The target was a redoxin family protein from Pseudomonadota, and the sequence used may be a single domain of it. Its site was a largely hydrophobic surface made up of the strand from Ser111 to Ile115, strand residues Leu29 and Leu61, helix residues Trp50 and Leu104, and loop residues Pro27, Phe56, Ile106 and Pro110.

Target sequence: ATVPQALFSLKTPDNRPASVFLKKDKPTLIKFWASWCPLCLSELGQTEKWAQDAKFSSANLITVASPGFLHEKKDGDFQKWYAGLNYPKLPVVTDNGGTIAQSLNISVYPSWALI

Starting nanobody: QVQLQESGGGLVQAGGSLRLSCAASGRSSIILIMGWFRQAPGKEREFVAAVNLIFGNTYYADSVKGRFTISRDNAKNTVFLQMNSLKPEDTAVYYCAGTNVMPPGFSASTFDYWGKGTQVTVSS

Here is the predicted structure of the unmutated complex.
Amino acid sequence: ATVPQALFSLKTPDNRPASVFLKKDKPTLIKFWASWCPLCLSELGQTEKWAQDAKFSSANLITVASPGFLHEKKDGDFQKWYAGLNYPKLPVVTDNGGTIAQSLNISVYPSWALI
Amino acid sequence: QVQLQESGGGLVQAGGSLRLSCAASGRSSIILIMGWFRQAPGKEREFVAAVNLIFGNTYYADSVKGRFTISRDNAKNTVFLQMNSLKPEDTAVYYCAGTNVMPPGFSASTFDYWGKGTQVTVSS
């Protein structure tokens, strides 16, 4: 239960609550990614499309960035960097320090988990 | 909790075929990767095959590639292992296994959910 609770406490890069993306009755499909990961960046557009696709509507599809973890930018710098990207419908939440990634033993990006 | 139930094991002659099934229930909606391991007497549990239930990618151990096929029923949380051209060295208890995280490698230590196993015996 700690991972789902932690997820609901997170915020988007523009400081909205993660609950804008999450329904409690659905499992959550998470893509973990980093700004320094070329494969991750090349996949953001497809992930955005999947997040809008009714085919995946049985789950909350979101992505998690982890400022300050595994060499990711600090929170403020990540927010500035992300604001320059053009993925207006991509669900992104930030987890400062990578607490969720660590609890799921995520050590490689991109990684997927279902919770 | 996640519950995994195997079926379809049995005795078969070498060269024959057998189809195993694994049904997932309980909190099975959190399973991302589902697959099969096997354990022969006196040996460690070894990876056989797996499928990503969201994206459909399949994975096989070298020892079964070309002979075994993993598949899934999209309408059910059920995974199948079609085993063709069976050899006596395929004799083992076959375990259904699952995990909610894409593992870095397919070893028993990277899977969290396990069935009770079903015996497959290939006679010469």
């Amino acid at each position: 239960a700690t991972v789902p609770q932690a997820l609901f406490s997170l915020k988007t890069p523009d400081n909205r609550p993660a609950s804008v993306f999450l329904k409690k009755d659905k499992p959550t499909l998470i893509k973990f990614w980093a700004s320094w990961c070329p494969l991750c960046l090349s996949e953001l557009g497809q992930t955005e499309k999947w997040a809008q696709d009714a085919k995946f509507s049985s789950a909350n599809l979101i992505t998690v960035a982890s400022p300050g973890f595994l060499h990711e930018k600090k929170d403020g710098d990540f927010q500035k960097w992300y604001a320059g990207l053009n993925y207006p419908k991509l669900p992104v939440v930030t987890d400062n320090g990578g607490t969720i990634a660590q609890s799921l033993n995520i050590s490689v990006y991109p990684s997927w988990a279902l919770i | 909790q996640v519950q995994l139930q195997e079926s379809g094991g049995g005795l078969v002659q070498a060269g024959g075929s057998l189809r195993l099934s694994c049904a997932a229930s309980g909190r099975s909606s959190i399973i991302l990767i589902m697959g099969w391991f096997r354990q022969a007497p006196g040996k460690e549990r070894e990876f056989v095959a797996a499928v990503n239930l969201i994206f459909g990618n399949t994975y096989y151990a070298d020892s079964v590639k070309g002979r075994f096929t993993i598949s899934r029923d999209n309408a059910k949380n059920t995974v199948f292992l079609q085993m063709n051209s069976l050899k006596p060295e395929d004799t083992a208890v076959y375990y259904c296994a699952g995990t909610n995280v894409m593992p870095p490698g397919f070893s028993a230590s990277t899977f969290d959910y396990w069935g009770k196993g079903t015996q497959v015996t290939v006679s010469s």

Nanobody numbering is sequential along the chain, with no antibody scheme applied. Every structure and every effect on binding described here came from computation, not measurement.

In the starting model, binder Leu32 (CDR1) lay against target Trp112. From CDR2, Ile54 met target Phe56, and Phe55 met target Trp50 and Trp112. In CDR3, Asn100 and Met102 formed backbone hydrogen bonds with target Leu114 and Trp112, respectively, and the Asn100 side chain also bonded to the Leu114 backbone. This design was the first reference, meaning the best so far, on which each mutant was built and against which it was judged. All edits were in the binder.

## Mutant 1

With p.Ile30Leu and p.Phe55Glu, the nanobody was predicted to bind far worse. Binder Ile30 had only grazed target Leu114 and Ile115, whereas Phe55 had rested against two tryptophans. The mutant could not be placed reliably. Putting a carboxylate on that aromatic surface was a plausible cause, though the edits were not tested apart.

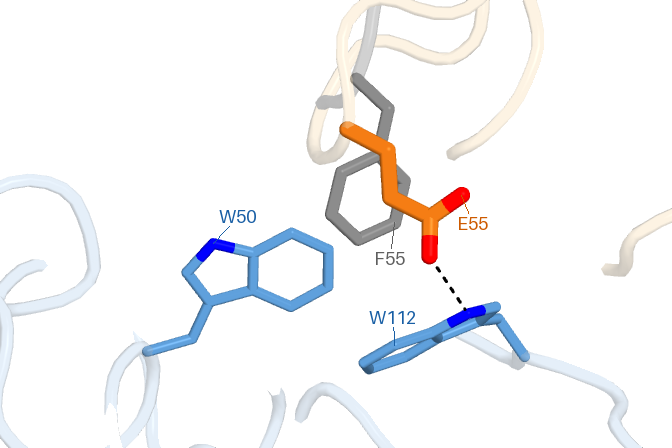
The p.Phe55Glu edit near target Trp50 and Trp112, with the old side chain gray, the new one orange and target residues blue. Throughout, dashed lines are the polar contacts of just the one model drawn; the description keeps to bonds found in a majority of the models.

## Mutant 2

Combining p.Ser29Gln, p.Leu32Tyr and p.Phe55Leu made the modelled interaction much weaker, with no trustworthy complex. Binder Ser29 had been marginal, brushing target Pro27 and Leu114. Leu32 and Phe55 had shared target Trp112, so enlarging one while shrinking the other may have spoiled their fit.

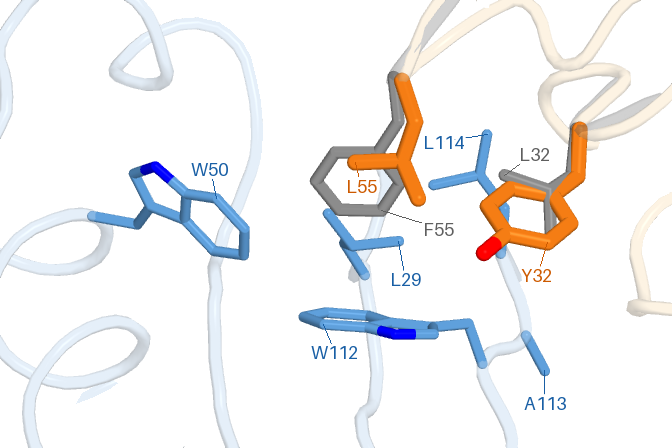
The p.Leu32Tyr and p.Phe55Leu edits, overlaid on the reference pose, with target Leu29, Trp50, Trp112 and Leu114.

## Mutant 3

The mutant carrying p.Ser29Lys, p.Ile54Val and p.Asn100Asp was far inferior by the score, and its binding mode was uncertain. Valine shortened the side chain that had reached target Phe56. Aspartate lacks asparagine's amide hydrogens, so it probably could not preserve the side-chain bond to the target Leu114 backbone.

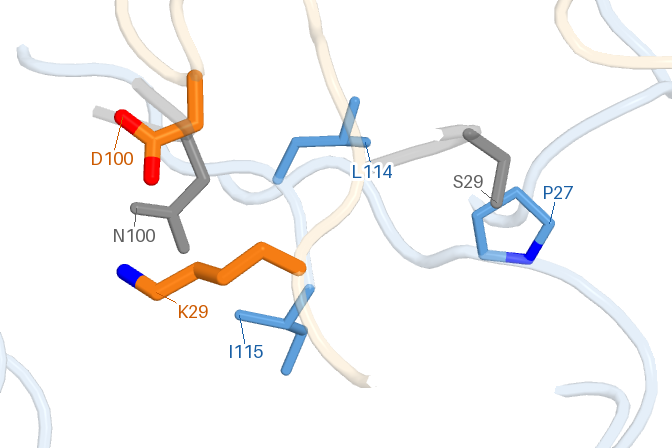
The p.Asn100Asp and p.Ser29Lys edits with target Pro27, Leu114 and Ile115.

## Mutant 4

Together, p.Ser29Gln, p.Ile31Pro and p.Leu32Ile gave a much poorer predicted binder. No dependable pose emerged. Binder Ser29 and Ile31 had made only glancing contacts, but proline restricts the backbone and isoleucine branches close to it. Either might have disturbed how CDR1 presented position 32 to target Trp112.

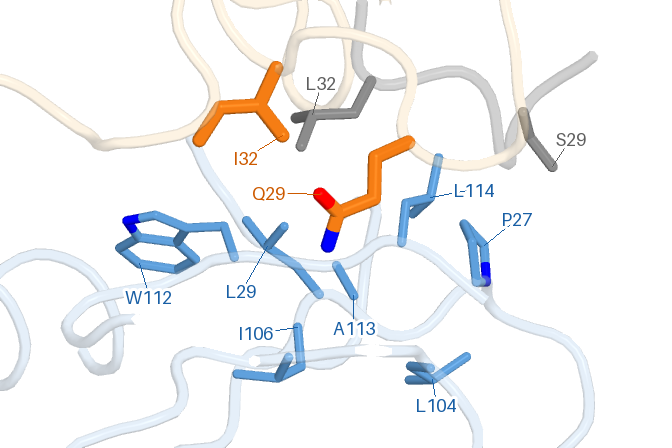
The p.Leu32Ile and p.Ser29Gln edits with target residues including Pro27, Leu29, Trp112 and Leu114.

## Mutant 5

The single edit p.Pro104Arg, in CDR3, made the modelled interaction much stronger. The proline had no consistent partner, while the arginine lay against target Val108. Elsewhere, binder Leu32 gained target Leu29 and Leu114, and binder Ile54 also reached target Leu29. These distant gains suggested that removing a rigid proline let the nanobody settle more closely. This mutant became the reference.

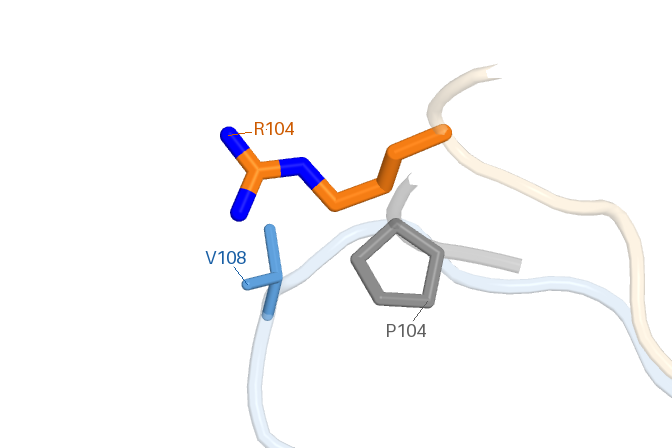
The p.Pro104Arg edit beside target Val108.

## Mutant 6

Adding p.Ile30Arg and p.Pro103Ala left predicted binding about the same. Binder Arg30 contacted target Ile115, as the isoleucine had. Ala103 skimmed target Pro110 and Ser111, where the proline had no steady contact. Binder Val101 gained target Ala113, but Arg104 left target Val108, so gains and losses may have cancelled. The reference was retained.

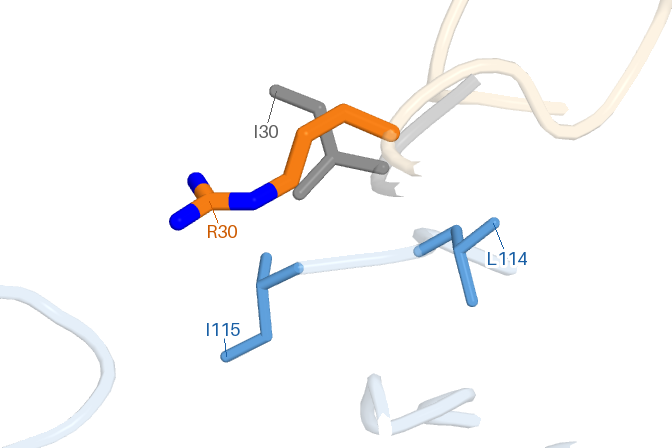
The p.Ile30Arg edit near target Leu114 and Ile115.

## Mutant 7

On its own, p.Ile30Arg was predicted to bind worse. The side chain moved from target Ile115 to Pro27, and binder Leu32 lost target Leu114. Comparison with mutant 6 suggested that Ala103 had offset a cost of the arginine.

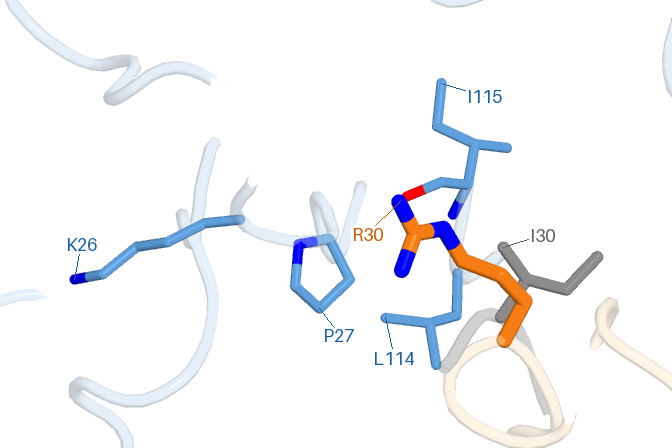
The p.Ile30Arg edit with target Lys26, Pro27, Leu114 and Ile115.

## Mutant 8

The set p.Ile30Arg, p.Met102Gln and p.Pro103Ala was superior by the score. Binder Arg30 now touched both target Pro27 and Ile115 and hydrogen-bonded to the Ile115 backbone. Gln102 kept methionine's backbone pairing with target Trp112, and Ala103 lightly touched target Val108, Pro110 and Ser111. Binder Val101 again gained target Ala113, while Arg104 lost Val108.

Only Gln102 distinguished this from mutant 6, so it helped in this background, perhaps indirectly, since its own contact was unchanged. All three edits entered the reference.

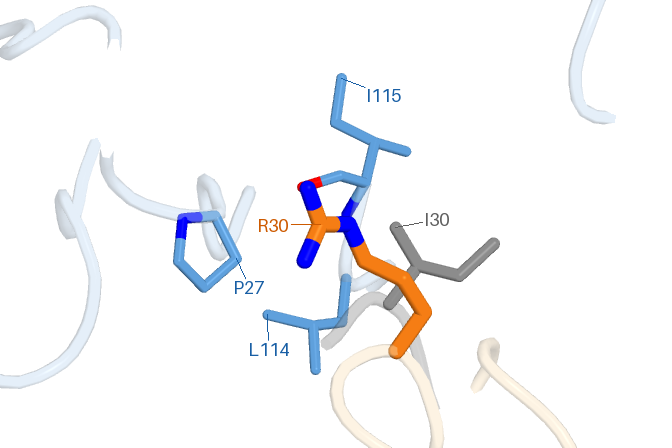
The p.Ile30Arg edit with target Pro27, Leu114 and Ile115.

## Mutant 9

With p.Phe55Tyr, p.Asn100Ile and p.Gln102Trp, the modelled interaction weakened sharply. Binder Phe55 had by now nestled among target Leu29, Trp50, Phe56, Leu61 and Trp112. Tyrosine lost the last two, possibly because its hydroxyl suited the nonpolar pocket poorly. Ile100 kept the backbone pairing but lost the side-chain bond to target Leu114. New contacts did not compensate: binder Trp102 against target Trp112, Ala103 against target Ser111, and a salt bridge from Arg104 to target Glu43.

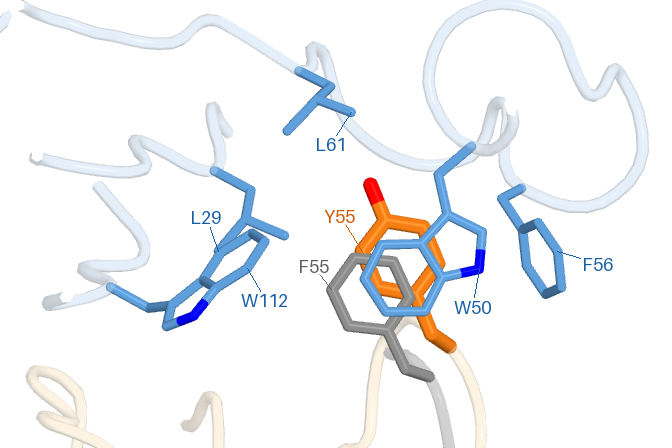
The p.Phe55Tyr edit among target Leu29, Trp50, Phe56, Leu61 and Trp112.

## Mutant 10

A far poorer predicted binder resulted from p.Arg30Phe, p.Leu32Glu and p.Phe55Leu, and it had no credible pose. Phenylalanine could not reproduce arginine's hydrogen bond, and position 55 lost its ring. Glutamate put a charge where binder Leu32 had met target Leu29, Trp112 and Leu114. Any of these could have contributed.

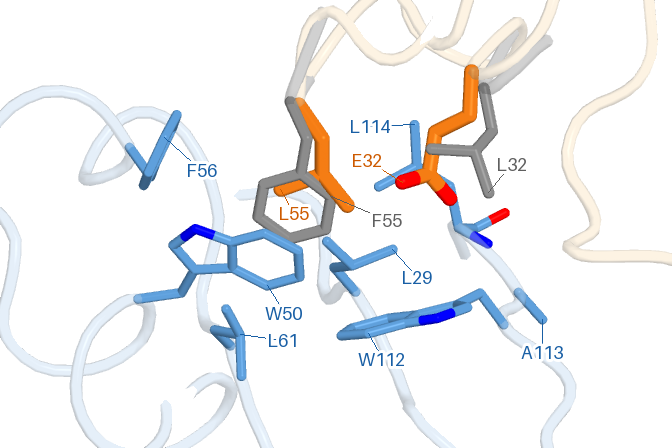
The p.Phe55Leu and p.Leu32Glu edits, overlaid on the reference pose, with target Leu29, Trp50, Phe56, Leu61, Trp112 and Leu114.

## Mutant 11

After p.Ser29Leu and p.Val101Ile, the nanobody was predicted to bind better. Binder Leu29 had no lasting contact, whereas the serine had grazed target Leu114. Ile101 kept valine's contact with target Ala113 and extended to Ile106. That extra nonpolar reach was the likelier explanation, although neither edit was isolated. Both were carried into the reference.

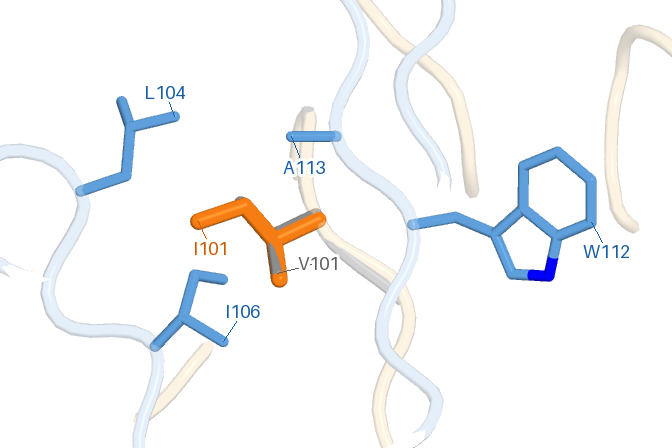
The p.Val101Ile edit with target Leu104, Ile106, Trp112 and Ala113.

## Mutant 12

The edits p.Leu32Val, p.Ile54Lys and p.Phe55Tyr proved far inferior by the score, leaving the complex poorly defined. All three original side chains had converged on target Leu29. A shorter side chain, a charge and a hydroxyl arriving together probably disrupted that hydrophobic cluster.

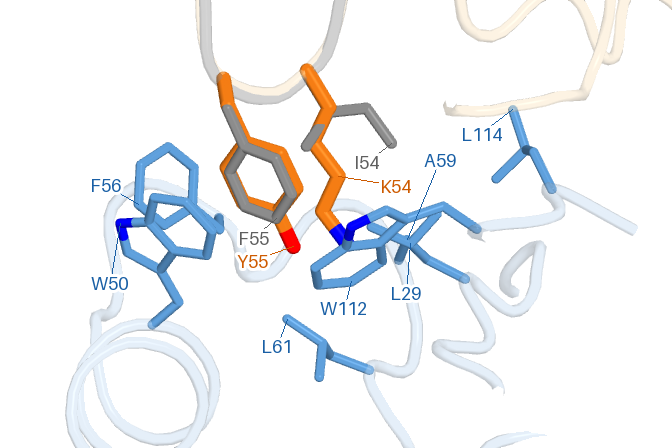
The p.Phe55Tyr and p.Ile54Lys edits, overlaid on the reference pose, with target Leu29, Trp50, Phe56, Leu61 and Trp112.

## Mutant 13

The lone edit p.Asn100Leu weakened the modelled interaction. Leucine kept the backbone pairing with target Leu114 and packed against that residue, but gave up the side-chain hydrogen bond. Binder Leu32 gained contact with target Leu114 as Arg30 lost it. Nonpolar contact was apparently no substitute for the amide's bond.

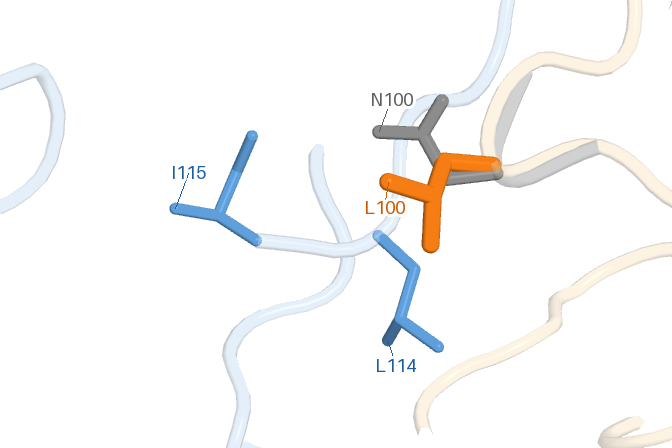
The p.Asn100Leu edit beside target Leu114 and Ile115.

## Mutant 14

Predicted binding was much worse with p.Leu32Ile, p.Ala103Tyr and p.Arg104Phe. Binder Ile32 retained target Leu29 and Trp112. Tyr103 replaced alanine's light touches with packing on target Ile106 and a hydrogen bond to the target Leu104 backbone. Binder Phe104 reached target Leu39, where arginine had lacked a steady partner. These contacts did not explain the decline.

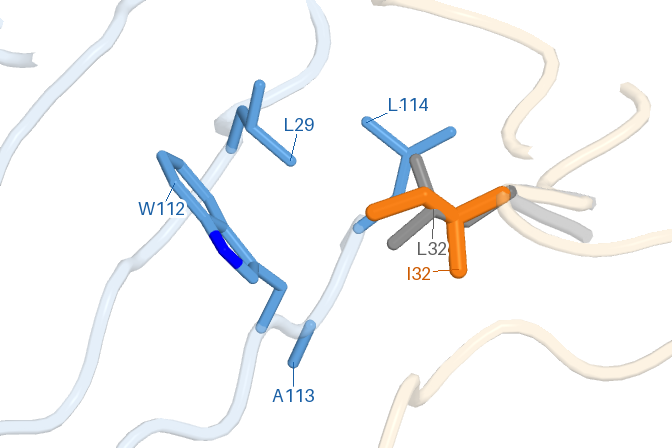
The p.Leu32Ile edit with target Leu29, Trp112, Ala113 and Leu114.

## Mutant 15

Pairing p.Leu32Pro with p.Asn100His gave a much poorer predicted binder, with no reliable placement. Proline removed leucine's reach toward target Leu29 and Trp112. Histidine, though able to hydrogen-bond, may have had the wrong geometry to replace asparagine at the target Leu114 backbone.

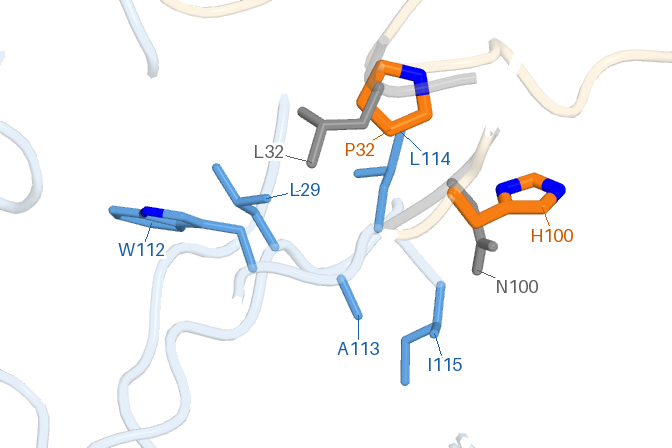
The p.Asn100His and p.Leu32Pro edits, overlaid on the reference pose, with target Leu29, Trp112, Leu114 and Ile115.

## Mutant 16

With p.Ile101Thr and p.Gln102Ser, the modelled interaction became far weaker. Binder Thr101 still met target Ile106 and Ala113. Ser102 kept the backbone pairing with target Trp112 and added hydrogen bonds to Ser111 and Trp112. However, binder Ile54 shifted from target Leu29 to Phe56, and Phe55 lost target Leu61. A more polar position 101 and a displaced CDR2 may have outweighed the new bonds.

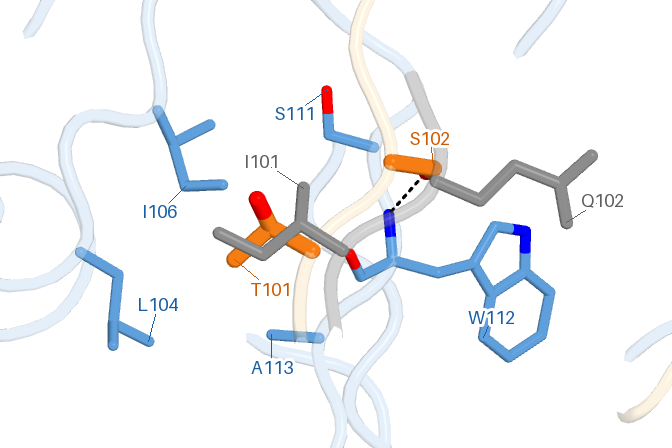
The p.Ile101Thr and p.Gln102Ser edits with target Leu104, Ile106, Ser111, Trp112 and Ala113.

## Mutant 17

The pair p.Arg30Ile and p.Ile33Asp was greatly inferior by the score. Binder Ile30 kept target Leu114 and Ile115 but lost Pro27 and the hydrogen bond. Position 33 had no steady target contact before or after, yet binder Leu32, Ile54 and Phe55 all lost target Leu29, so the aspartate may have unsettled the loops. Binder Ile101 gained target Leu104, and Gln102 engaged target Trp112 more fully, without making up the difference.

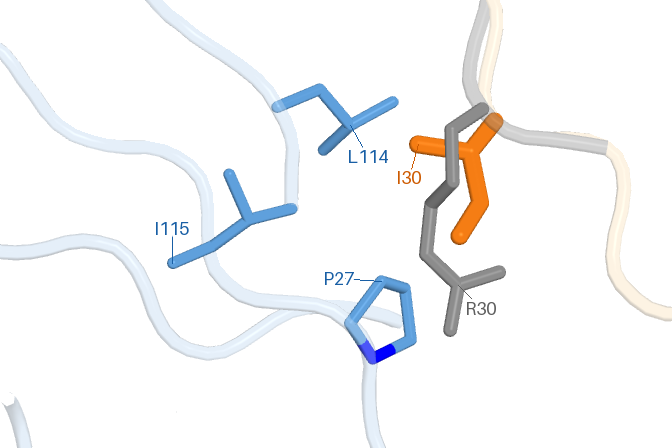
The p.Arg30Ile edit with target Pro27, Leu114 and Ile115.

## Mutant 18

The nanobody with p.Arg30Leu and p.Leu32Tyr was predicted to bind far worse. Binder Leu30 also lacked arginine's hydrogen bond and its contact with target Pro27. Tyr32 kept target Leu29 and Trp112 and added Leu114, but binder Ile101 lost target Ile106. The larger ring may have shifted the fit, though its effect was not separable from the loss of arginine.

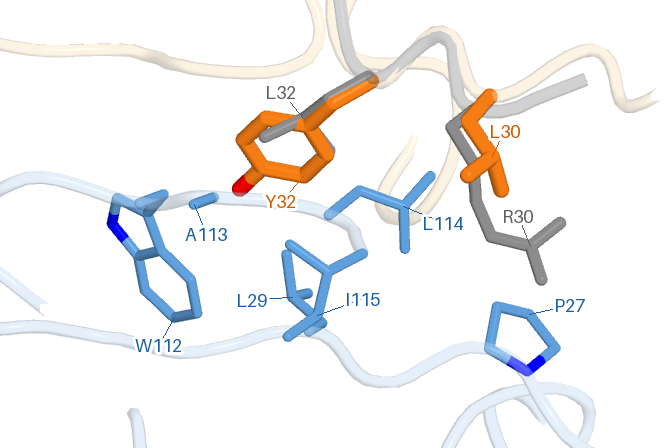
The p.Leu32Tyr and p.Arg30Leu edits with target Pro27, Leu29, Trp112, Leu114 and Ile115.

## Mutant 19

Introducing p.Arg30Gln, p.Ile54Thr and p.Phe55Leu greatly weakened the modelled interaction. Binder Gln30 lost arginine's hydrogen bond and only brushed target Leu114 and Ile115. Thr54 still touched target Leu29, and Leu32 regained target Leu114. Binder Leu55 stayed in the pocket but missed target Leu61, suggesting that it filled the space less completely than phenylalanine.

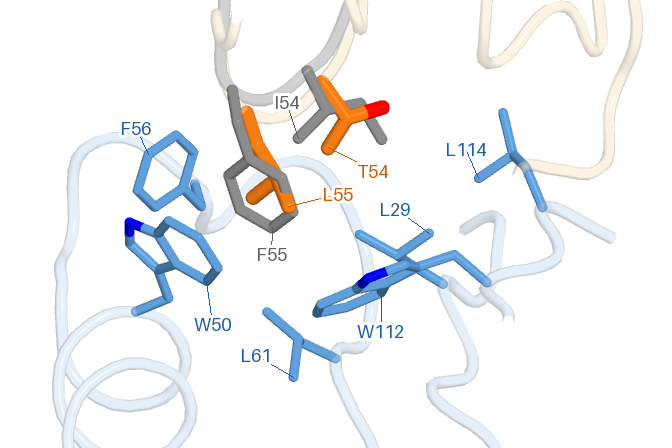
The p.Phe55Leu and p.Ile54Thr edits with target Leu29, Trp50, Phe56, Leu61 and Trp112.

## The resulting design

Mutant 11 was the best overall, with a confidently modelled interface and far better predicted binding than the start. It carried p.Ser29Leu, p.Ile30Arg, p.Val101Ile, p.Met102Gln, p.Pro103Ala and p.Pro104Arg.

Final sequence: QVQLQESGGGLVQAGGSLRLSCAASGRSLRILIMGWFRQAPGKEREFVAAVNLIFGNTYYADSVKGRFTISRDNAKNTVFLQMNSLKPEDTAVYYCAGTNIQARGFSASTFDYWGKGTQVTVSS

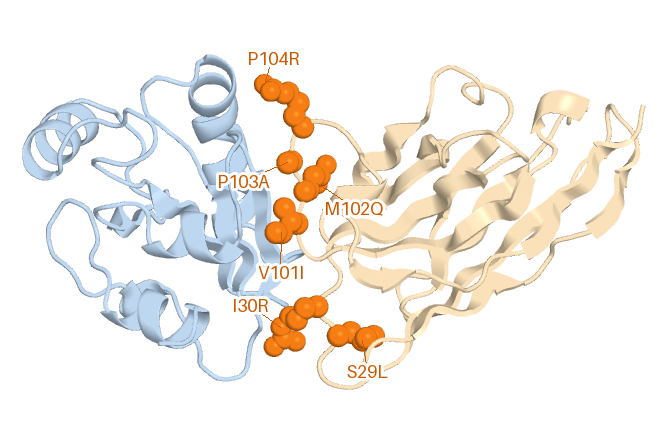
The whole final complex, with the target pale blue, the binder pale orange and side chains that differ from the start as orange spheres.

## What the predictions favored

The predictions favored a hydrophobic cluster beside a hydrogen-bonded strand. Binder Phe55 occupied the pocket of target Leu29, Trp50, Phe56, Leu61 and Trp112, supported by Leu32 and Ile54. Every mutant that altered these positions did far worse, though always with several edits at once. Charged, polar or reshaped side chains there looked best avoided.

Along the target strand, the models favored backbone pairing from binder positions 100 and 102, an asparagine amide at 100, and a nonpolar isoleucine at 101 reaching target Ile106 and Ala113. Glutamine suited position 102. Binder Arg30 bonded to the target Ile115 backbone when accompanied by Gln102 and Ala103, but was unfavorable alone.

The one large predicted gain came from replacing binder Pro104 with arginine, although that side chain ended with no steady partner. Mutants with aromatic residues at binder positions 102 to 104, or aspartate at 33, fared poorly. Extra contacts were not enough in these predictions when the hydrophobic cluster loosened or the Asn100 hydrogen bond was lost.